# Fitting a minibinder around a phenylalanine loop

A phenylalanine sits in a loop of our target, a plasmid stabilization system protein from Campylobacter, beside a leucine and close to a patch of largely nonpolar strand residues. The starting design, an 88-residue minibinder, laid two helices across this surface.

Target sequence: MKIVESDKFKKELNNILAFIAKDSVSAKNYFSKSLKDAILCIDNMPYKFRKSTLFNDENIRDFIFKKYVIPYYIDSKNNKILLITIYKNNLVK

Starting binder sequence: SKRAKREKALRVIREGFKTMIDEASEDAFTEFLETAINILENGLNVDNNDVRKLIRIFQREIKNDKVSEKVKRRLRELIEELREVIRM

The two are predicted to dock like this:
């Protein structure tokens, strides 16, 4: 399946990367590469990770990366995996 | 109460998901998922602007010729429930 990033995911990731880069461009680059590598695990086994309690549906899952949660939608009809957003794993903002 | 408002929003979002998944355009469904998650990330503080955005997404899909009349009727019902959420 193809990994597709939503506009919201791209926006939120850019905000995270910009925040990290204020302290260290090297740390930002490491985070970005590590996240890219971790996202490949979603493509490899899309049903492996926990079902989202939000939607209670088999096709929406939560991927945990460090302190972040990446909810994603498995769109079998269009052979894609949509990354919906990325947010900090503290459940309440 | 904030808890009651959140519970109703969650119910309507889950019914919206079921209503939209098979017939909504990919763009509308993606926008729905993004908006729904943003609402629910805020915990008990349901942002009425995001609820209004869900209403607008549903209103656009009601005008979509590829969406069946059965789905359009359900979306109209869900819009009214979202208006109730705003008033809570």
């Amino acid at each position: 399946m193809k990994i597709v990033e939503s506009d919201k995911f791209k926006k939120e990731l850019n905000n995270i990367l910009a925040f990290i880069a204020k302290d260290s461009v090297s740390a930002k680059n490491y985070f970005s590469k590590s996240l890219k590598d971790a996202i490949l695990c979603i493509d490899n086994m899309p049903y492996k990770f926990r079902k989202s309690t939000l939607f209670n549906d088999e096709n929406i899952r939560d991927f945990i990366f460090k302190k972040y949660v990446i909810p994603y939608y498995i769109d079998s009809k269009n052979n894609k995996i949509l990354l919906i957003t990325i947010y900090k794993n503290n459940l309440v903002k | 109460s904030k808890r009651a408002k959140r519970e109703k929003a969650l119910r309507v979002i889950r019914e919206g998901f079921k209503t939209m998944i098979d017939e909504a355009s990919e763009d509308a469904f993606t926008e729905f998922l993004e908006t729904a998650i943003n609402i629910l990330e805020n915990g008990l503080n349901v942002d009425n602007n995001d609820v209004r955005k869900l209403i607008r997404i549903f209103q656009r899909e009601i005008k979509n010729d590829k969406v069946s009349e059965k789905v359009k009727r359900r979306l109209r019902e869900l819009i009214e429930e979202l208006r109730e959420v705003i008033r809570m």

All structures and binding outcomes here were computed rather than measured. Each mutant carried one substitution in the binder and was compared with the baseline, meaning the best design up to that point.

## 1. Phe17 to Ile

Phe17, on the binder's first helix, rested against that loop phenylalanine, the target's Phe55, along with Asp57 and Ile60. The isoleucine mutant was classed as lowering predicted affinity. It had no reliable bound structure, but a smaller, branched side chain may be unable to span the surface that the ring covered.

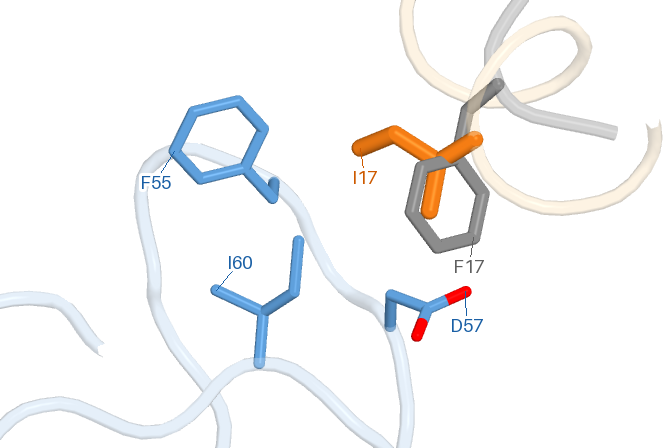
Binder Phe17 (gray) to Ile (orange), with target residues Phe55, Asp57 and Ile60 in blue. Throughout, dashed lines are the polar contacts of just the one model drawn; the discussion ignores those that don't recur across predictions.

## 2. Arg14 to Met

A turn earlier on the same helix, Arg14 hydrogen-bonded to the backbone of the target's Thr53 and Leu54. The predicted effect of methionine on binding was detrimental. The mutant could not be placed with confidence. Methionine is long and flexible, but its side chain donates no hydrogen bonds, so it probably gave up a hold on the loop.

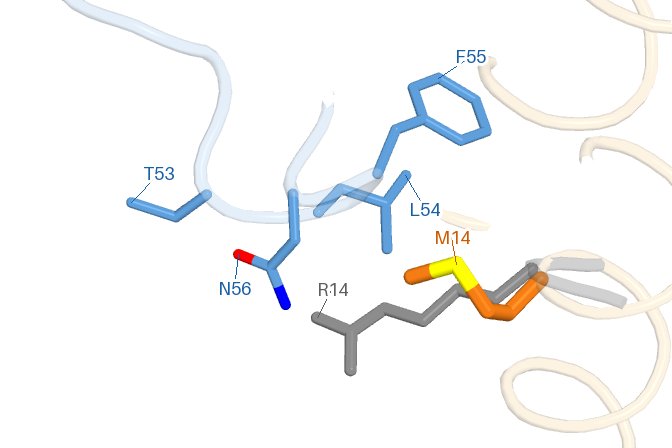
Arg14 to Met, beside target residues Thr53, Leu54, Phe55 and Asn56.

## 3. Ala36 to Ile

Ala36, on the binder's second helix, touched the target's Phe55. The model suggested that isoleucine left affinity lower than before. No dependable complex emerged, though a branched side chain could plausibly crowd a spot where a methyl group already reached the ring.

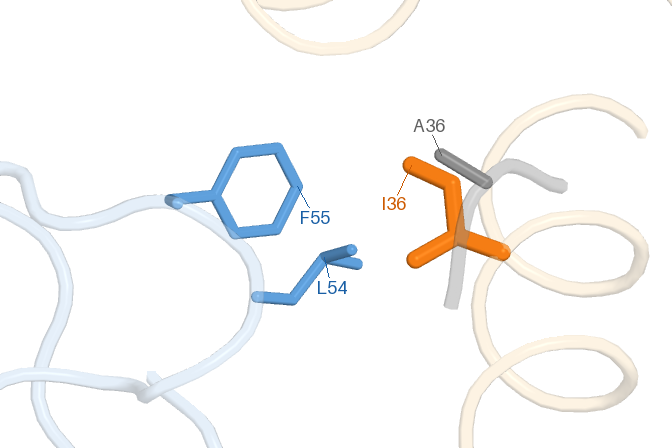
Ala36 to Ile, with the target's Leu54 and Phe55.

## 4. Phe29 to Trp

Phe29, also on the second helix, leaned on Tyr73 in a target strand. With tryptophan, the computed change in binding was a decrease. How this mutant would sit was uncertain. Tryptophan is still aromatic, so its greater bulk or different shape is the likelier problem.

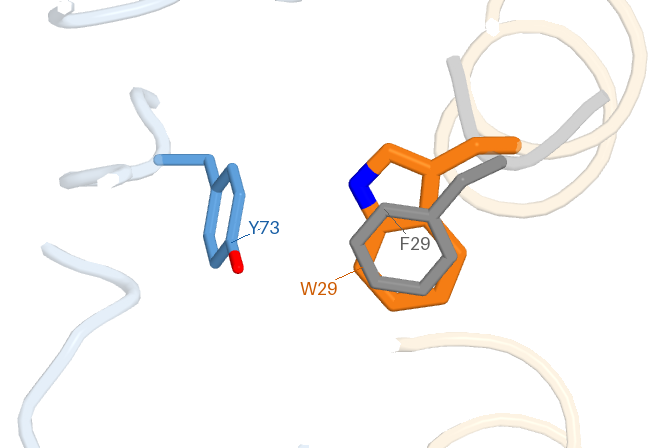
Phe29 to Trp, next to the target's Tyr73.

## 5. Glu26 to Asp

Early in the second helix, Glu26 formed a salt bridge with the target's Lys80 and a hydrogen bond with Asn78, while lying near the similarly charged Asp75. The aspartate mutant was predicted to be affinity-neutral.

The shorter acid kept all of these relationships, which probably explains the tie, although the binder's Leu10 lost contact with target Leu54. The starting design remained the baseline.

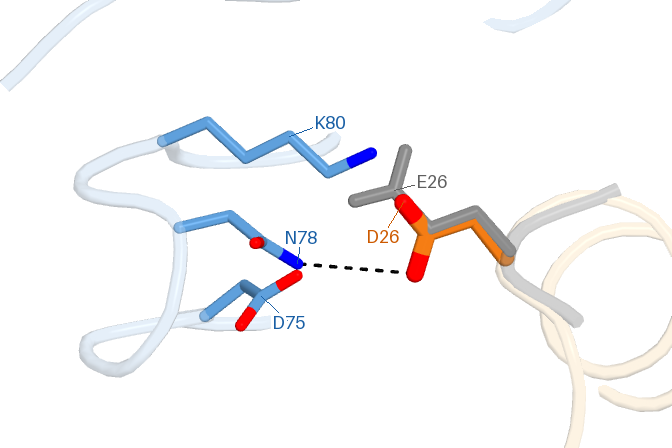
Glu26 to Asp, among target residues Asp75, Asn78 and Lys80.

## 6. Ala36 to Arg

This substitution put a long, charged side chain where the binder's alanine met target Phe55. Its modelled effect on binding was unfavorable, and it yielded no trustworthy pose. Arginine and isoleucine differ chemically but both are much larger than alanine, which suggests that space here was tight.

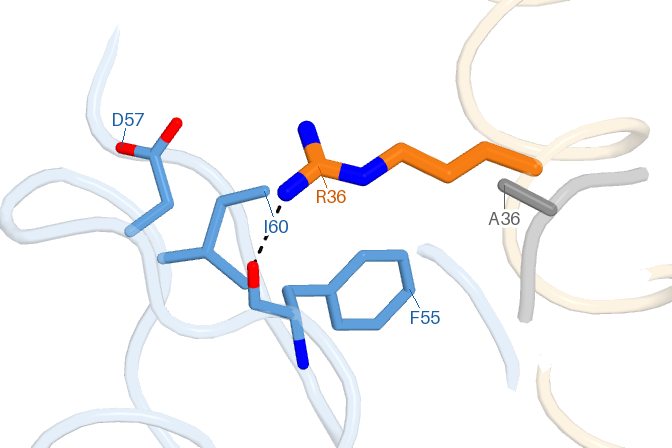
Ala36 to Arg, with target residues Phe55, Asp57 and Ile60.

## 7. Leu33 to Val

From the middle of the second helix, Leu33 nestled among the target's Phe55, Tyr73 and Ile84. According to the model, valine left affinity below that of the baseline. The bound arrangement was unresolved. Valine is shorter and less suited to helices, so it may have underfilled the hydrophobic patch or unsettled the helix.

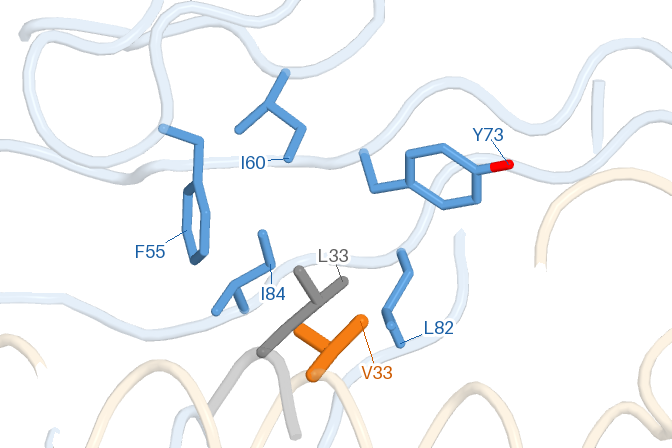
Leu33 to Val, facing the target's Phe55, Ile60, Tyr73, Leu82 and Ile84.

## 8. Leu33 to Glu

The same leucine, in contact with target Phe55, Tyr73 and Ile84, was next replaced by glutamate. Predicted binding decreased, again without a convincing complex. Burying a charge among nonpolar groups is costly, and together with the valine result this points to a need for both reach and hydrophobicity.

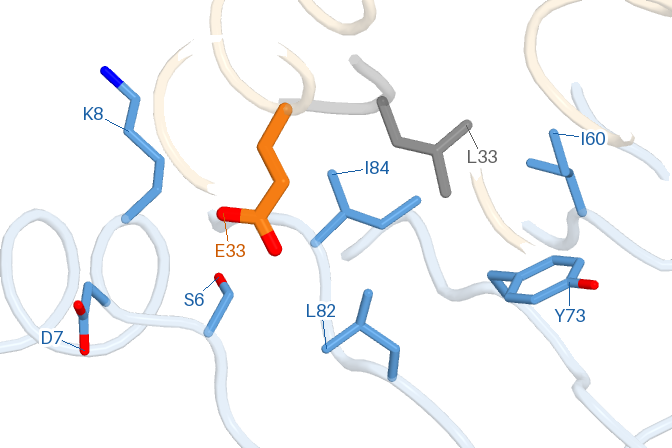
Leu33 to Glu, with target residues including Lys8, Ile60, Tyr73 and Ile84.

## 9. Glu41 to Pro

Glu41 lay in the loop just past the binder's second helix, against the target's Tyr87. The proline mutant was classed as strongly enhancing predicted affinity, and it became the baseline.

Pro41 still met Tyr87, while the binder's Ile37 gained contacts with target Lys8 and Thr85. Proline restricts the backbone and often pairs well with aromatic rings, so it may have steadied the end of the helix against the target.

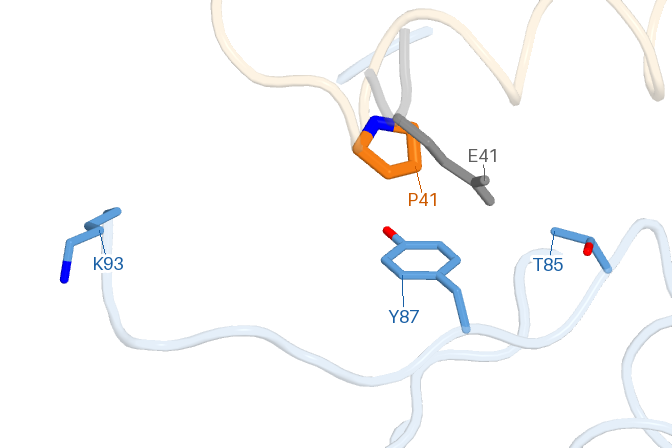
Glu41 to Pro, with the target's Thr85, Tyr87 and Lys93.

## 10. Asn38 to Trp

Late in the second helix, Asn38 made a hydrogen bond to the target's Lys8. The effect of tryptophan on computed binding was severely detrimental.

Trp38 found no lasting partner. The binder's Glu34 also lost its bond to the Lys8 backbone, and Ile37 no longer touched that lysine. The bulky ring seems to have disturbed a small network as well as removing one of its links.

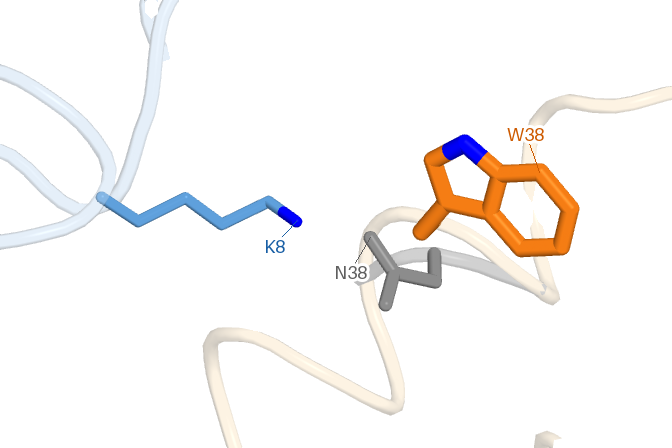
Asn38 to Trp, shown with the target's Lys8.

## 11. Glu26 to Ser

In the Pro41 baseline, binder Glu26 still paired with target Lys80 and sat near Asp75. The model suggested that serine weakened affinity. Ser26 hydrogen-bonded to Lys80, but the salt bridge was gone. Since aspartate had been tolerated, attraction to the lysine probably outweighed any repulsion from Asp75.

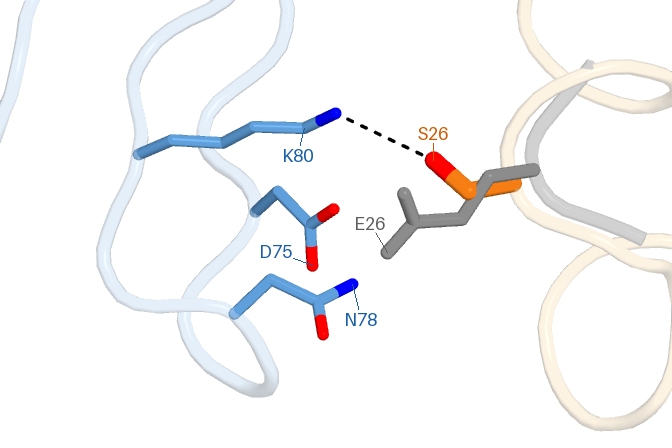
Glu26 to Ser, with target residues Asp75, Asn78 and Lys80.

## 12. Glu34 to Asp

Glu34, on the second helix, lay against the target's Ser6 and Lys8, hydrogen-bonding to the serine and to the lysine's backbone. With aspartate, predicted binding fell sharply.

The model settled on no clear binding mode. The charge was unchanged, so the missing methylene group may have put those hydrogen bonds out of reach. Aspartate's lower helix propensity could also have contributed.

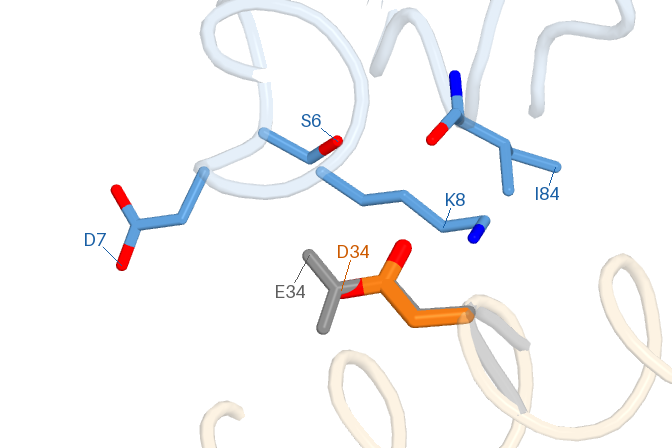
Glu34 to Asp, laid onto the earlier design's pose, with target Ser6, Asp7, Lys8 and Ile84.

## 13. Ile37 to Tyr

Ile37 reached from the second helix to the target's Lys8, Phe55, Pro71, Ile84 and Thr85. The tyrosine mutant ranked far higher in predicted affinity and was carried forward, with Pro41 retained.

Tyr37 kept those partners except Lys8, added Leu54 and hydrogen-bonded to target Ser52. The binder's Arg14 and Ala36 stopped touching Phe55, apparently an affordable loss. Tyrosine likely suited the site because its ring could cover nonpolar surface while its hydroxyl reached a polar partner.

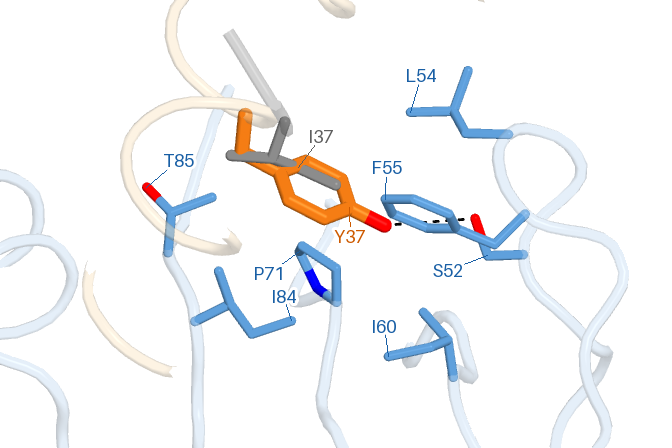
Ile37 to Tyr, amid target residues including Ser52, Leu54, Phe55, Pro71 and Ile84.

## 14. Leu10 to Lys

Leu10, on the first helix, only grazed the target's Leu54. The expected effect of lysine on binding was neutral, and the baseline kept leucine. Lys10 made no persistent contact with the target, consistent with a peripheral position that had little to lose.

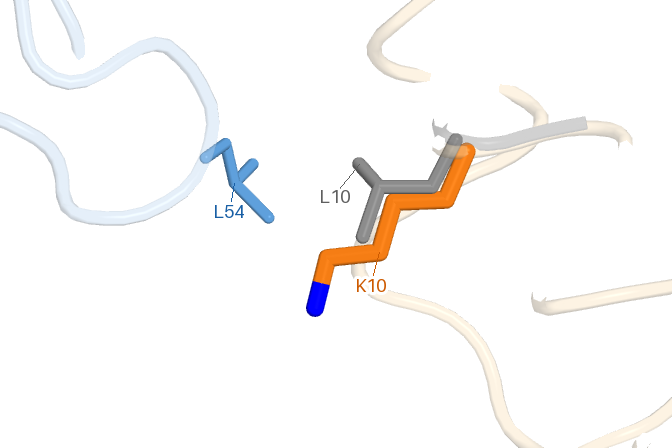
Leu10 to Lys, with the target's Leu54.

## 15. Leu40 to Tyr

At the end of the second helix, Leu40 rested on the target's Leu54. The model suggested that tyrosine raised affinity, and this mutant became the baseline.

Tyr40 stayed against Leu54 and also met target Thr53, forming a hydrogen bond with it. Elsewhere, binder Ile13 gained contact with Leu54, and Tyr37 with target Tyr87. The longer, polar-tipped side chain probably helped by engaging more of the loop.

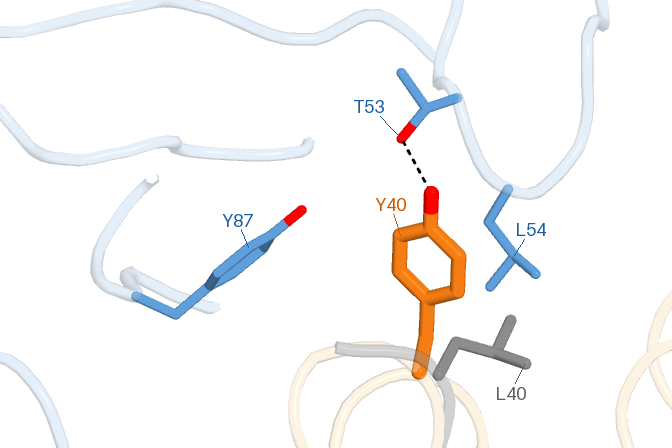
Leu40 to Tyr, with target residues Thr53, Leu54 and Tyr87.

## 16. Asn38 to Ser

Here the binder's Asn38, still hydrogen-bonded to target Lys8, became serine. Computed binding showed essentially no change, so asparagine stayed. Ser38 also bonded to Lys8. Set beside the tryptophan result, this suggests that a compact polar side chain is enough here.

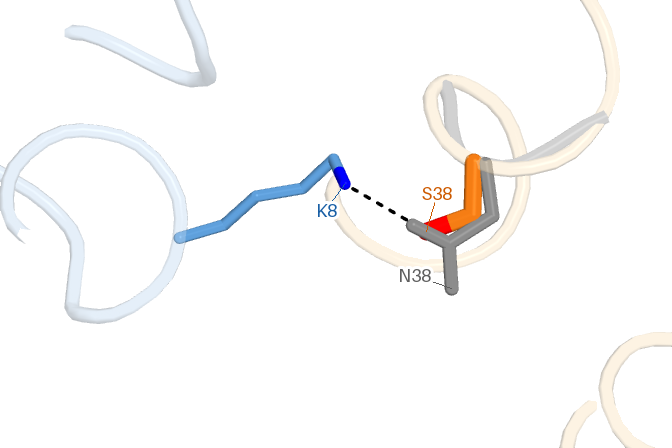
Asn38 to Ser, next to the target's Lys8.

## 17. Phe29 to Met

Methionine replaced the binder ring that leaned on target Tyr73. The mutant was classed as neutral for predicted affinity and was not carried forward.

Met29 maintained the contact, and binder Phe17 now reached Tyr73 too. However, Leu33 lost touch with target Ile60, and Tyr40 lost its hydrogen bond to Thr53. These shifts may have roughly cancelled, with flexible methionine fitting where the larger tryptophan apparently had not.

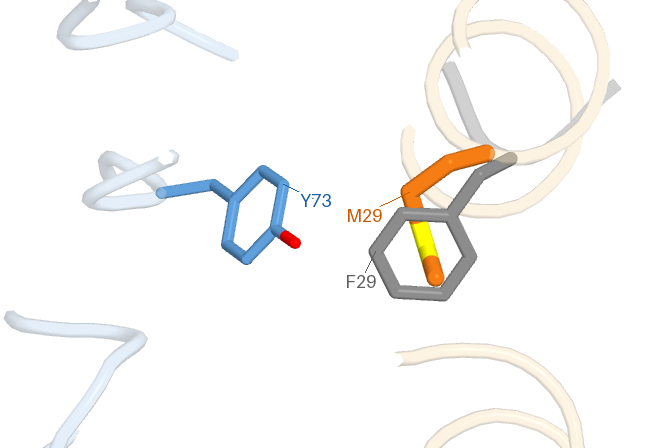
Phe29 to Met, beside the target's Tyr73.

## 18. Arg14 to Met

This substitution recurred on the updated baseline, where binder Arg14 lay along target Leu54 and bonded to its backbone. Its predicted effect on binding was detrimental.

Met14 merely brushed Leu54 and Phe55, and the hydrogen bond disappeared. Contacts from binder Ile13 to Leu54 and from binder Phe32 to Phe55 went as well. A loss in both backgrounds supports the idea that arginine helped anchor the loop.

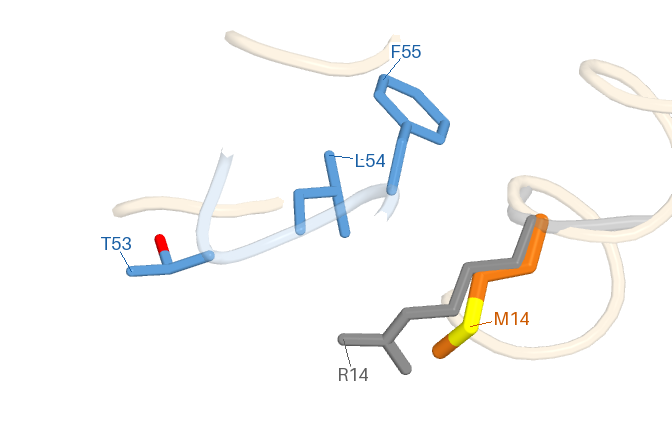
Arg14 to Met, with the target's Thr53, Leu54 and Phe55.

## The resulting design

The best design combined Glu41 to Pro, Ile37 to Tyr and Leu40 to Tyr. It ranked far above the start in predicted binding, and its interface was modelled with confidence.

Final binder sequence: SKRAKREKALRVIREGFKTMIDEASEDAFTEFLETAYNIYPNGLNVDNNDVRKLIRIFQREIKNDKVSEKVKRRLRELIEELREVIRM

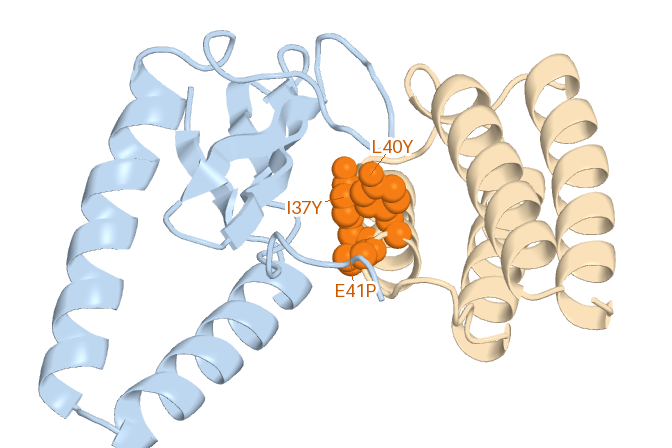
The whole final complex, with the target pale blue, the binder pale orange and the substituted side chains Tyr37, Tyr40 and Pro41 as orange spheres.

## What this target wants from a binder

The predictions favor a hydrophobic center, with binder Phe17 and Leu33 covering the target's Phe55 and nearby strand residues. Beside it, they favor tyrosines at binder positions 37 and 40, which combine packing with hydrogen bonds to target Ser52 and Thr53, and proline at 41 against target Tyr87.

Around that center, the preferred polar residues are arginine at 14 for the target's loop backbone, either acid at 26 for its Lys80, glutamate at 34 for its Ser6 to Lys8 stretch, and asparagine or serine at 38 for its Lys8. Binder position 29 accepts phenylalanine or methionine, and position 10 leucine or lysine.

The same predictions argue against smaller branched residues at binder positions 17 and 33, an acid at 33, tryptophan at 29 or 38 and, at least in the starting design, bulk at 36. They also discourage weakening the polar anchors by making Arg14 nonpolar, removing the charge at 26 or shortening Glu34.